Redesigning a minibinder for a Nonomuraea secreted protein

The target was a secreted protein from Nonomuraea, possibly a single domain of it: MKLRHFAAASAAIALALVTASATPASAGSSTCWLNGDATCTSGSVPATKGYIIAKLAGDVKGTVWDTINNVSVGSFSCDRTTRPCVKTISGLTHRYKIIVKADWDNIWNNGWGSVQDA

The starting minibinder was: SEKYAPPMPFFRRVFRRLMREIREAGGGRGKRRAKAKARRFIRDWFDNLIAAADEEEARVARRMKRAYLRRVA

Modelled complex:
């Protein structure tokens, strides 16, 4: 499988990257891929600069969620004609995740969403 | 940070099913429709991958996208 080489190489590189671990403890993005499931939820990231950059790709909706106060701070929709859709949410001080849901006509449940401490 | 490749088992499962549909189409219009469906999936999946990728990863993904589209052509 052609992409299997990249996945295997990525796994080997990921071990080296984890060992070298340049990733900060508060680093800074989390992505979830639907991969055939109707929903996915990312990990959380802090808003260390007072804002979060949220992204979506595919026929999906996303809700950015404050994990400390347990409330939504914004939501938006994307479709396959725009890759990625981007929303910046300001005035934030906590940790945030994104919950991604496939739209009803997303027949393969394909797409992703991310939150990024920019 | 971001994952460089989403699970390839998902792509492989759908691609194999779509290639089977092309082989089993009776010809003419049915085969053309099956190919169009496969091309649409390949474009959609790889465009989602490319949108998550850095420049080097995107170059590899575009090359793979073209290769899979050629297999369906």
């Amino acid at each position: 499988m052609k992409l299997r080489h990249f996945a295997a190489a990525s796994a080997a590189i990921a071990l080296a990257l984890v060992t070298a671990s340049a990733t900060p403890a508060s680093a800074g993005s989390s992505t979830c891929w639907l991969n055939g499931d109707a929903t996915c939820t990312s990990g959380s990231v802090p808003a260390t600069k007072g804002y979060i950059i949220a992204k979506l790709a595919g026929d999906v909706k996303g809700t950015v969620w404050d994990t400390i106060n347990n409330v939504s701070v914004g939501s938006f929709s994307c479709d396959r004609t725009t890759r990625p859709c981007v929303k910046t949410i300001s005035g934030l001080t906590h940790r945030y995740k994104i919950i991604v849901k496939a739209d009803w006509d997303n027949i393969w449940n394909n797409g992703w969403g991310s939150v990024q401490d920019a | 940070s971001e994952k460089y490749a989403p699970p390839m088992p998902f792509f492989r499962r759908v691609f194999r099913r779509l290639m089977r549909e092309i082989r089993e189409a009776g010809g003419g219009r049915g085969k053309r429709r099956a190919k169009a469906k496969a091309r649409r999936f390949i474009r959609d999946w790889f465009d989602n991958l490319i949108a998550a990728a850095d420049e080097e990863e995107a170059r590899v993904a575009r090359r793979m996208k073209r290769a899979y589209l050629r297999r369906v052509a």

Every structure and binding outcome here is a computed prediction, with no experimental measurement behind it.

The first variant, E2A/M8F, changed Glu2 and Met8 in the binder's first helix, neither of which had a consistent contact with the target. Basically, the pair pushed predicted binding upward, and both were kept. The binder shifted, but neither new residue found a steady partner, so the contacts did not explain the gain or show which replacement mattered.

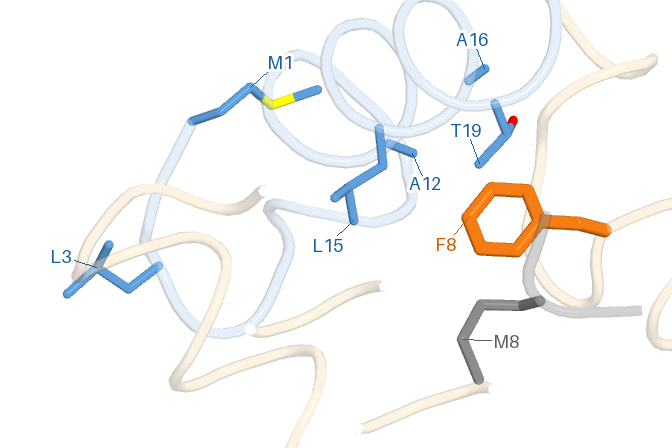
M8F near target Ala12, Leu15 and Ala16, with the old side chain gray, the new one orange and target residues blue. The close-ups each come from a single predicted structure, whose polar contacts are dashed; only those that persist from model to model count as bonds in the text.

N48M replaced Asn48 in the second helix, which lay against target Ala57 and hydrogen-bonded to Arg83, Trp112 and the backbone of Gly58. If I had to sum up its predicted binding briefly, it'd be far worse. Methionine touched more of the target and kept the backbone bond to Trp112, but lost the other hydrogen bonds. Binder Asp44 also lost its links to target Arg83 and Asn110. Extra hydrophobic contact apparently could not replace this polar network.

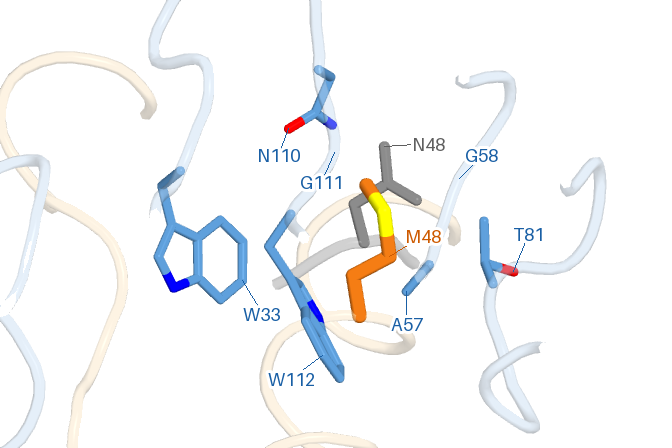
N48M among target Trp33, Ala57, Gly58 and Trp112.

P7Q replaced Pro7, a first-helix residue with no stable contact in the best design so far. In this variant, predicted recognition of the target was better, and it was carried forward. Gln7 settled against target Trp33 and Asn35, while binder Ala2 reached target Val18 and Thr19. Glutamine plausibly suited this spot because it can rest on an aromatic ring while offering an amide to a polar neighbor.

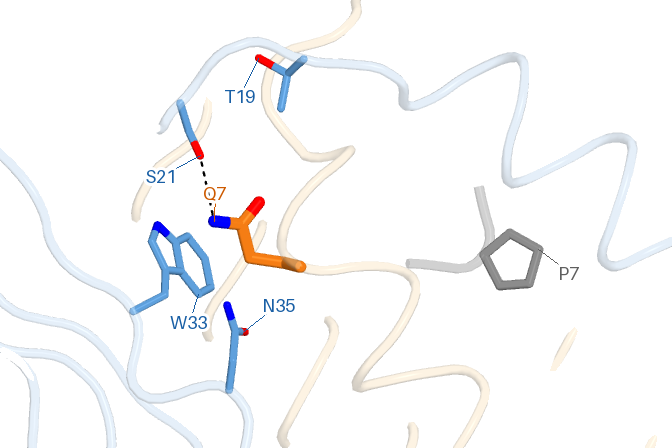
P7Q beside target Trp33 and Asn35, with the old binder overlaid on the new pose.

Q7R/R12K exchanged that glutamine, with its contacts to target Trp33 and Asn35, along with binder Arg12, which had no regular partner. For this variant, modelled binding deteriorated. Arg7 kept Trp33 but lost Asn35, Lys12 stayed unengaged, and binder Ala2 lost contacts. A long, charged side chain may have fitted position 7 poorly, though neither replacement was tested alone.

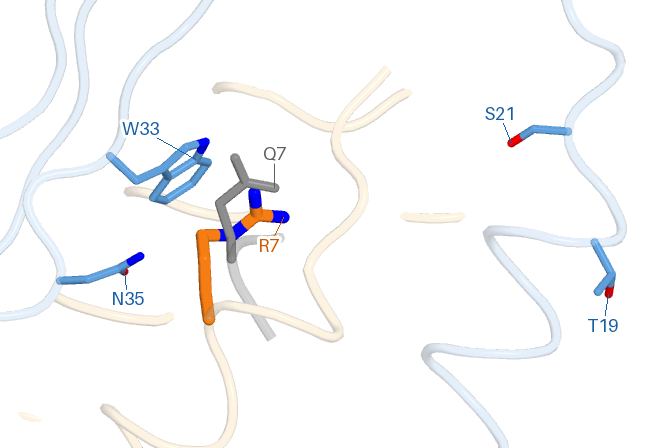
Q7R beside target Trp33 and Asn35.

F10Y added a hydroxyl to Phe10, a first-helix ring resting on target Asn35, Gly36 and Trp108. Basically, it pushed expected binding downward. Tyr10 hydrogen-bonded to target Asn110 and the Trp108 backbone, but no longer packed against Trp108. Satisfying the hydroxyl may have drawn the ring away from a more valuable hydrophobic contact.

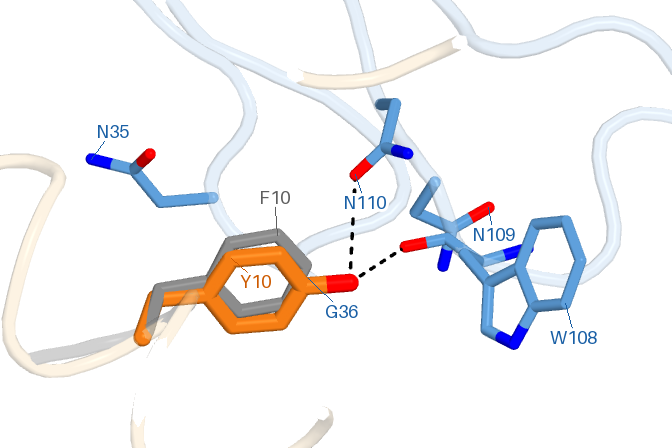
F10Y near target Asn35, Trp108 and Asn110, with the old binder overlaid on the new pose.

A2P/F15I changed Ala2, which had backbone hydrogen bonds with target Val18 and Thr19, and Phe15, which lacked a steady contact. In a word, the prediction was neutral, and the pair was not kept. Pro2, which has no backbone hydrogen to donate, only grazed target Ala14, and Ile15 found no partner. Gln7 also slipped off target Asn35. The Ala2 bonds therefore seemed dispensable.

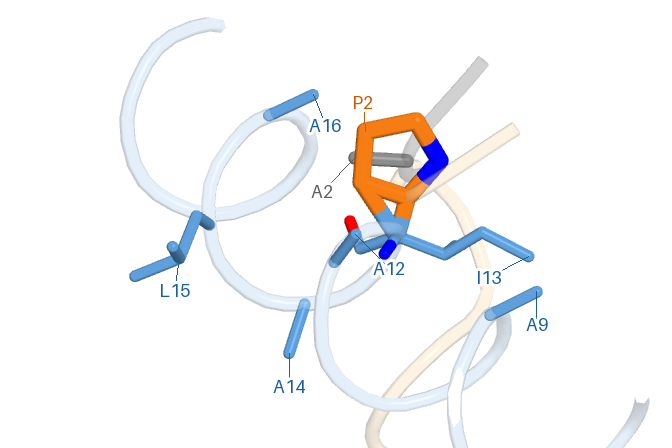
A2P near target Ala14, with the old binder overlaid on the new pose.

R70Q removed the charge of Arg70, a third-helix residue with no lasting target contact. Predicted recognition was intact but no better, so arginine stayed. Gln70 was equally unengaged, and binder Ala2 again lost contacts at no evident cost.

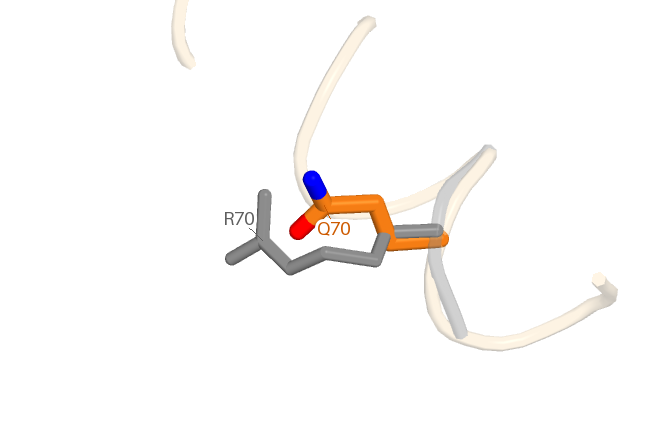
R70Q, with the old binder overlaid on the new pose and no target residue close enough to draw.

A51D put an acid in place of Ala51, which sat against target Arg83 from the second helix. For this variant, computed binding deteriorated sharply. Asp51 formed a salt bridge with Arg83, but binder Asp44 lost its own. The new acid may have competed for an arginine already well paired, in a spot better suited to a small side chain.

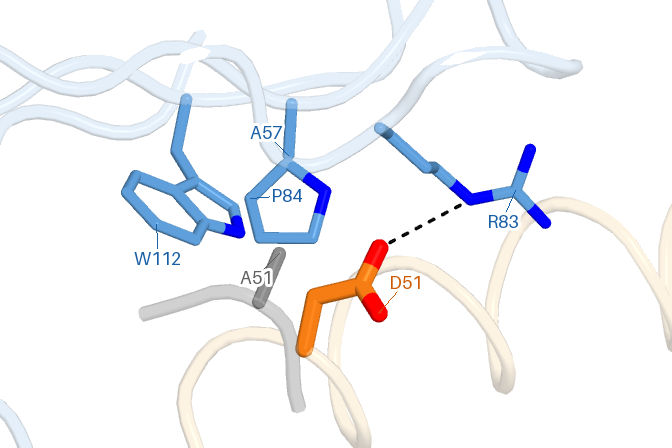
A51D beside target Arg83 and Pro84.

Y4K/A52W changed Tyr4, which touched target Leu17 and shared a backbone hydrogen bond with it, and Ala52, which met target Trp33 and Trp112. Basically, the pair pushed predicted binding nowhere and was dropped. Trp52 kept both tryptophans and added target Ser21. Lys4 only brushed the target around Trp33, where nearby binder residues gained contacts and Gln7 lost its hold. Gains and losses may have cancelled.

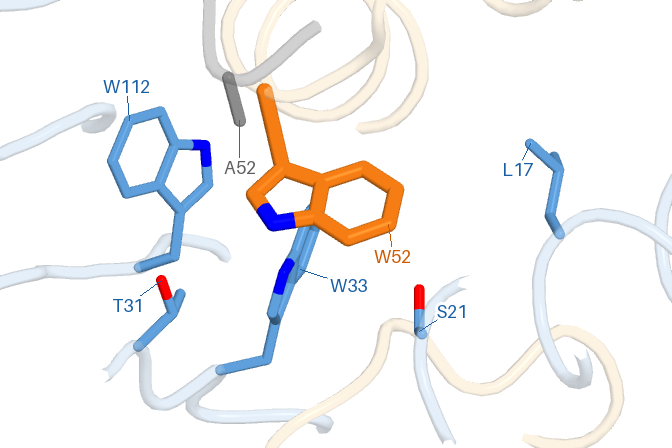
A52W among target Ser21, Trp33 and Trp112.

R71K replaced third-helix Arg71, which just skimmed target Ala9. My word for the predicted effect would be neutral, and arginine remained. Lys71 skimmed target Leu3 instead, so the swap probably just traded one marginal contact for another.

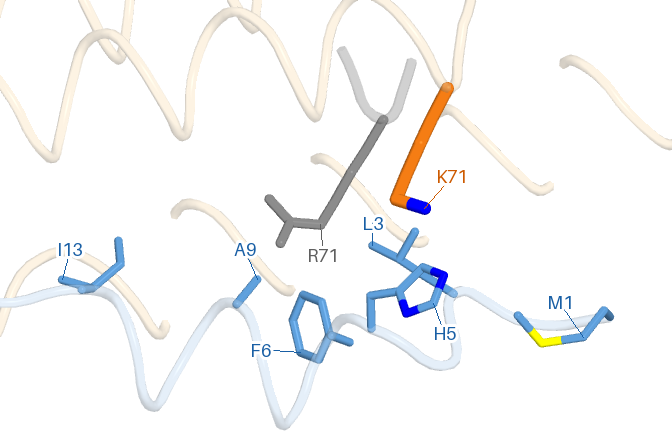
R71K near target Leu3 and Ala9.

M64F replaced Met64, which leaned on target Ile13 from the third helix. In this variant, modelled recognition was about the same, and methionine stayed. Phe64 reached target Ala9 as well as Ile13, suggesting that more hydrophobic contact here was worth little.

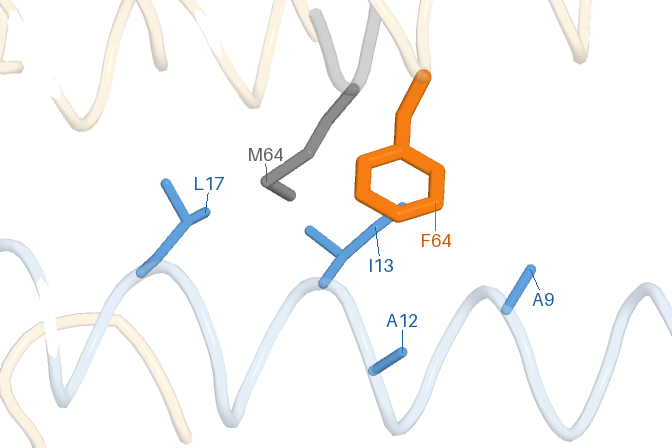
M64F beside target Ala9 and Ile13.

Y4F took the hydroxyl off Tyr4, the first-helix residue paired with target Leu17. For this variant, predicted binding improved, making it the best design so far. Phe4 moved onto target Trp33, binder Ala2 let go of the target, and Gln7 now met target Asn35 through a hydrogen bond. The likely benefit was a nonpolar ring against the tryptophan, although the binder's whole pose also moved.

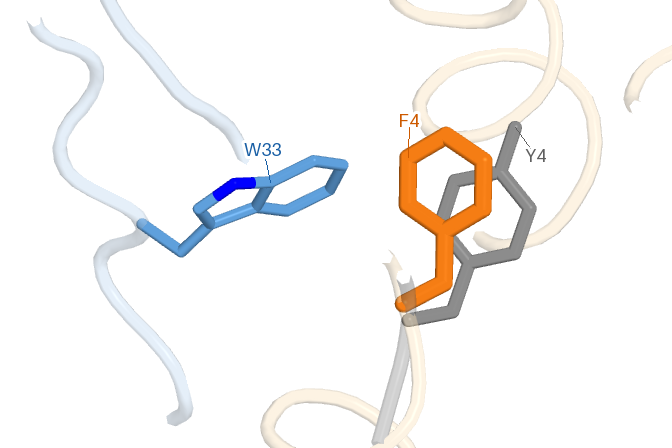
Y4F beside target Trp33, with the old binder overlaid on the new pose.

A51L enlarged Ala51, the small residue against target Arg83. Basically, it pushed computed binding downward. Leu51 added target Pro84, but binder Asp47 stopped packing against Arg83 and binder Asn48 lost its bond to target Gly58. Taken with A51D, this suggested that larger side chains here, charged or not, disturbed the surrounding polar contacts.

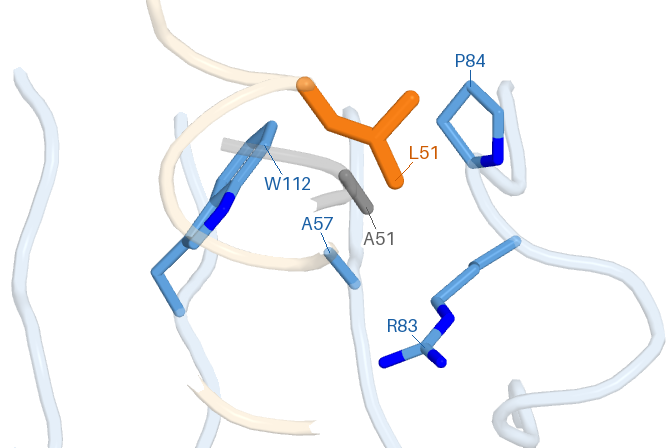
A51L beside target Arg83 and Pro84.

R32K changed Arg32, a second-helix residue without a consistent target partner. Summed up in a word, the prediction was neutral, and it was not adopted. Lys32 also stayed clear of the target. A shift brought binder Arg40 near the similarly charged target Arg80, with no apparent penalty.

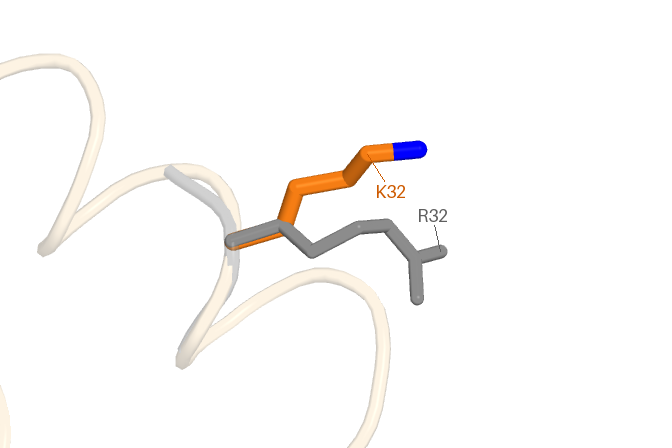
R32K, with the old binder overlaid on the new pose and no target residue within drawing range.

R17Y replaced first-helix Arg17, which made only glancing contact with target Trp108. Predicted recognition was essentially unchanged, so arginine was retained. Tyr17 and binder Leu18 both came to rest on Trp108, perhaps adding little because binder Phe10, Lys37 and Phe41 already covered it.

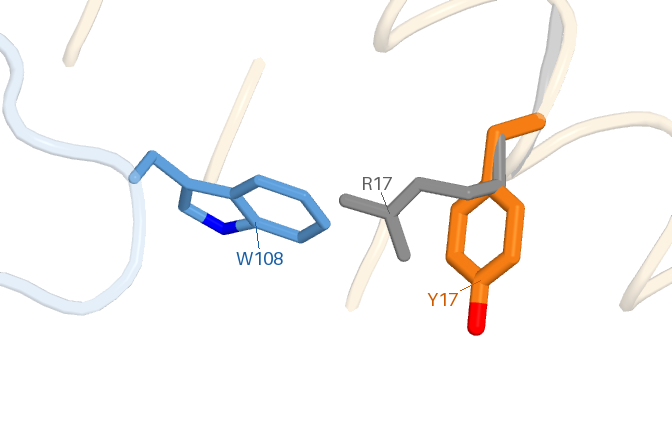
R17Y beside target Trp108, with the old binder overlaid on the new pose.

K37R/F41L changed Lys37 and Phe41, both pressed against target Trp108 from the second helix. For this variant, expected binding deteriorated greatly. Arg37 hardly reached the tryptophan, although Leu41 still touched it and binder Leu18 joined in. Losing the aromatic ring, the lysine's packing or both could have been responsible.

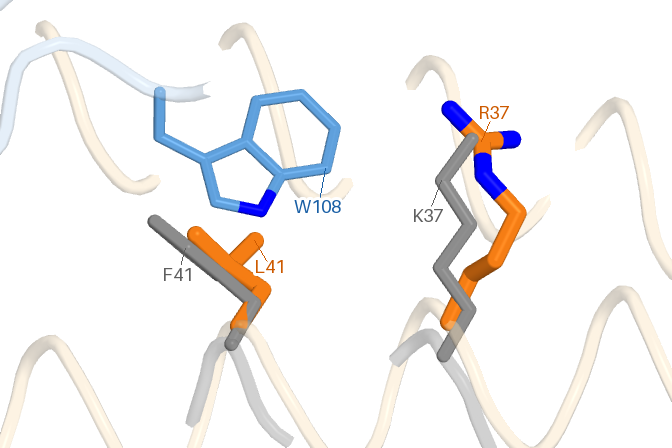
K37R and F41L around target Trp108.

Q7W replaced Gln7, which rested on target Trp33 and hydrogen-bonded to Asn35. Basically, it pushed predicted binding steeply downward. Trp7 kept Trp33 but lost the Asn35 bond, and the binder shifted. As with arginine, a bigger side chain seemed unable to serve both neighbors as glutamine did.

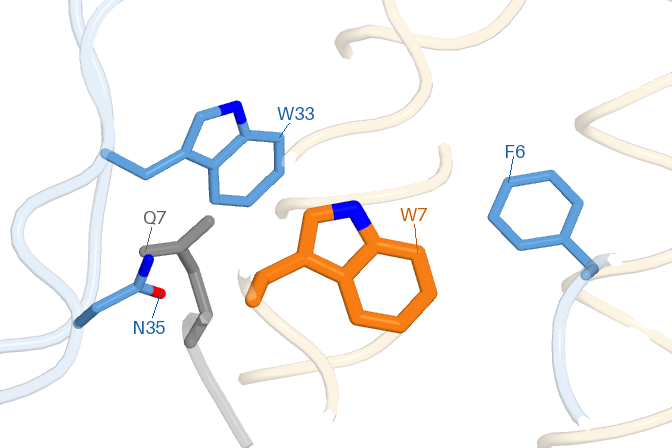
Q7W near target Phe6, Trp33 and Asn35.

The best design overall carried E2A/Y4F/P7Q/M8F. It had a confidently modelled interface and was predicted to bind far better than the start: SAKFAPQFPFFRRVFRRLMREIREAGGGRGKRRAKAKARRFIRDWFDNLIAAADEEEARVARRMKRAYLRRVA

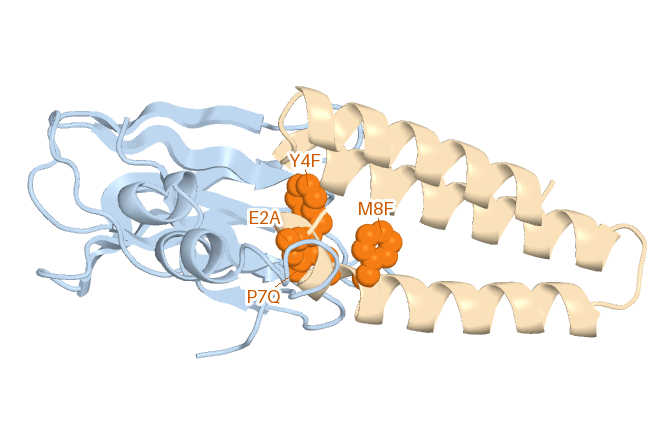
The final complex, with the target pale blue, the binder pale orange and side chains that differ from the start as orange spheres.

The predictions favored a binder that covered the target's tryptophans and preserved a polar network around its Arg83. Target Trp108 was best served by Phe10, Phe41 and the long side chain of Lys37. Target Trp33 took the nonpolar Phe4, Leu49 and Ala52, with Ala52 also meeting target Trp112. At binder position 7, glutamine was preferred, spanning target Trp33 and Asn35. Around target Arg83, the favored binder residues were the acids Asp44 and Asp47, the amide of Asn48 and a small Ala51.

The predictions argued against methionine at binder position 48, added bulk or charge at 51, a hydroxyl on Phe10, larger residues at 7, and the K37R/F41L pair. Third-helix replacements made little difference, and a new contact seldom paid when it displaced one of these central interactions.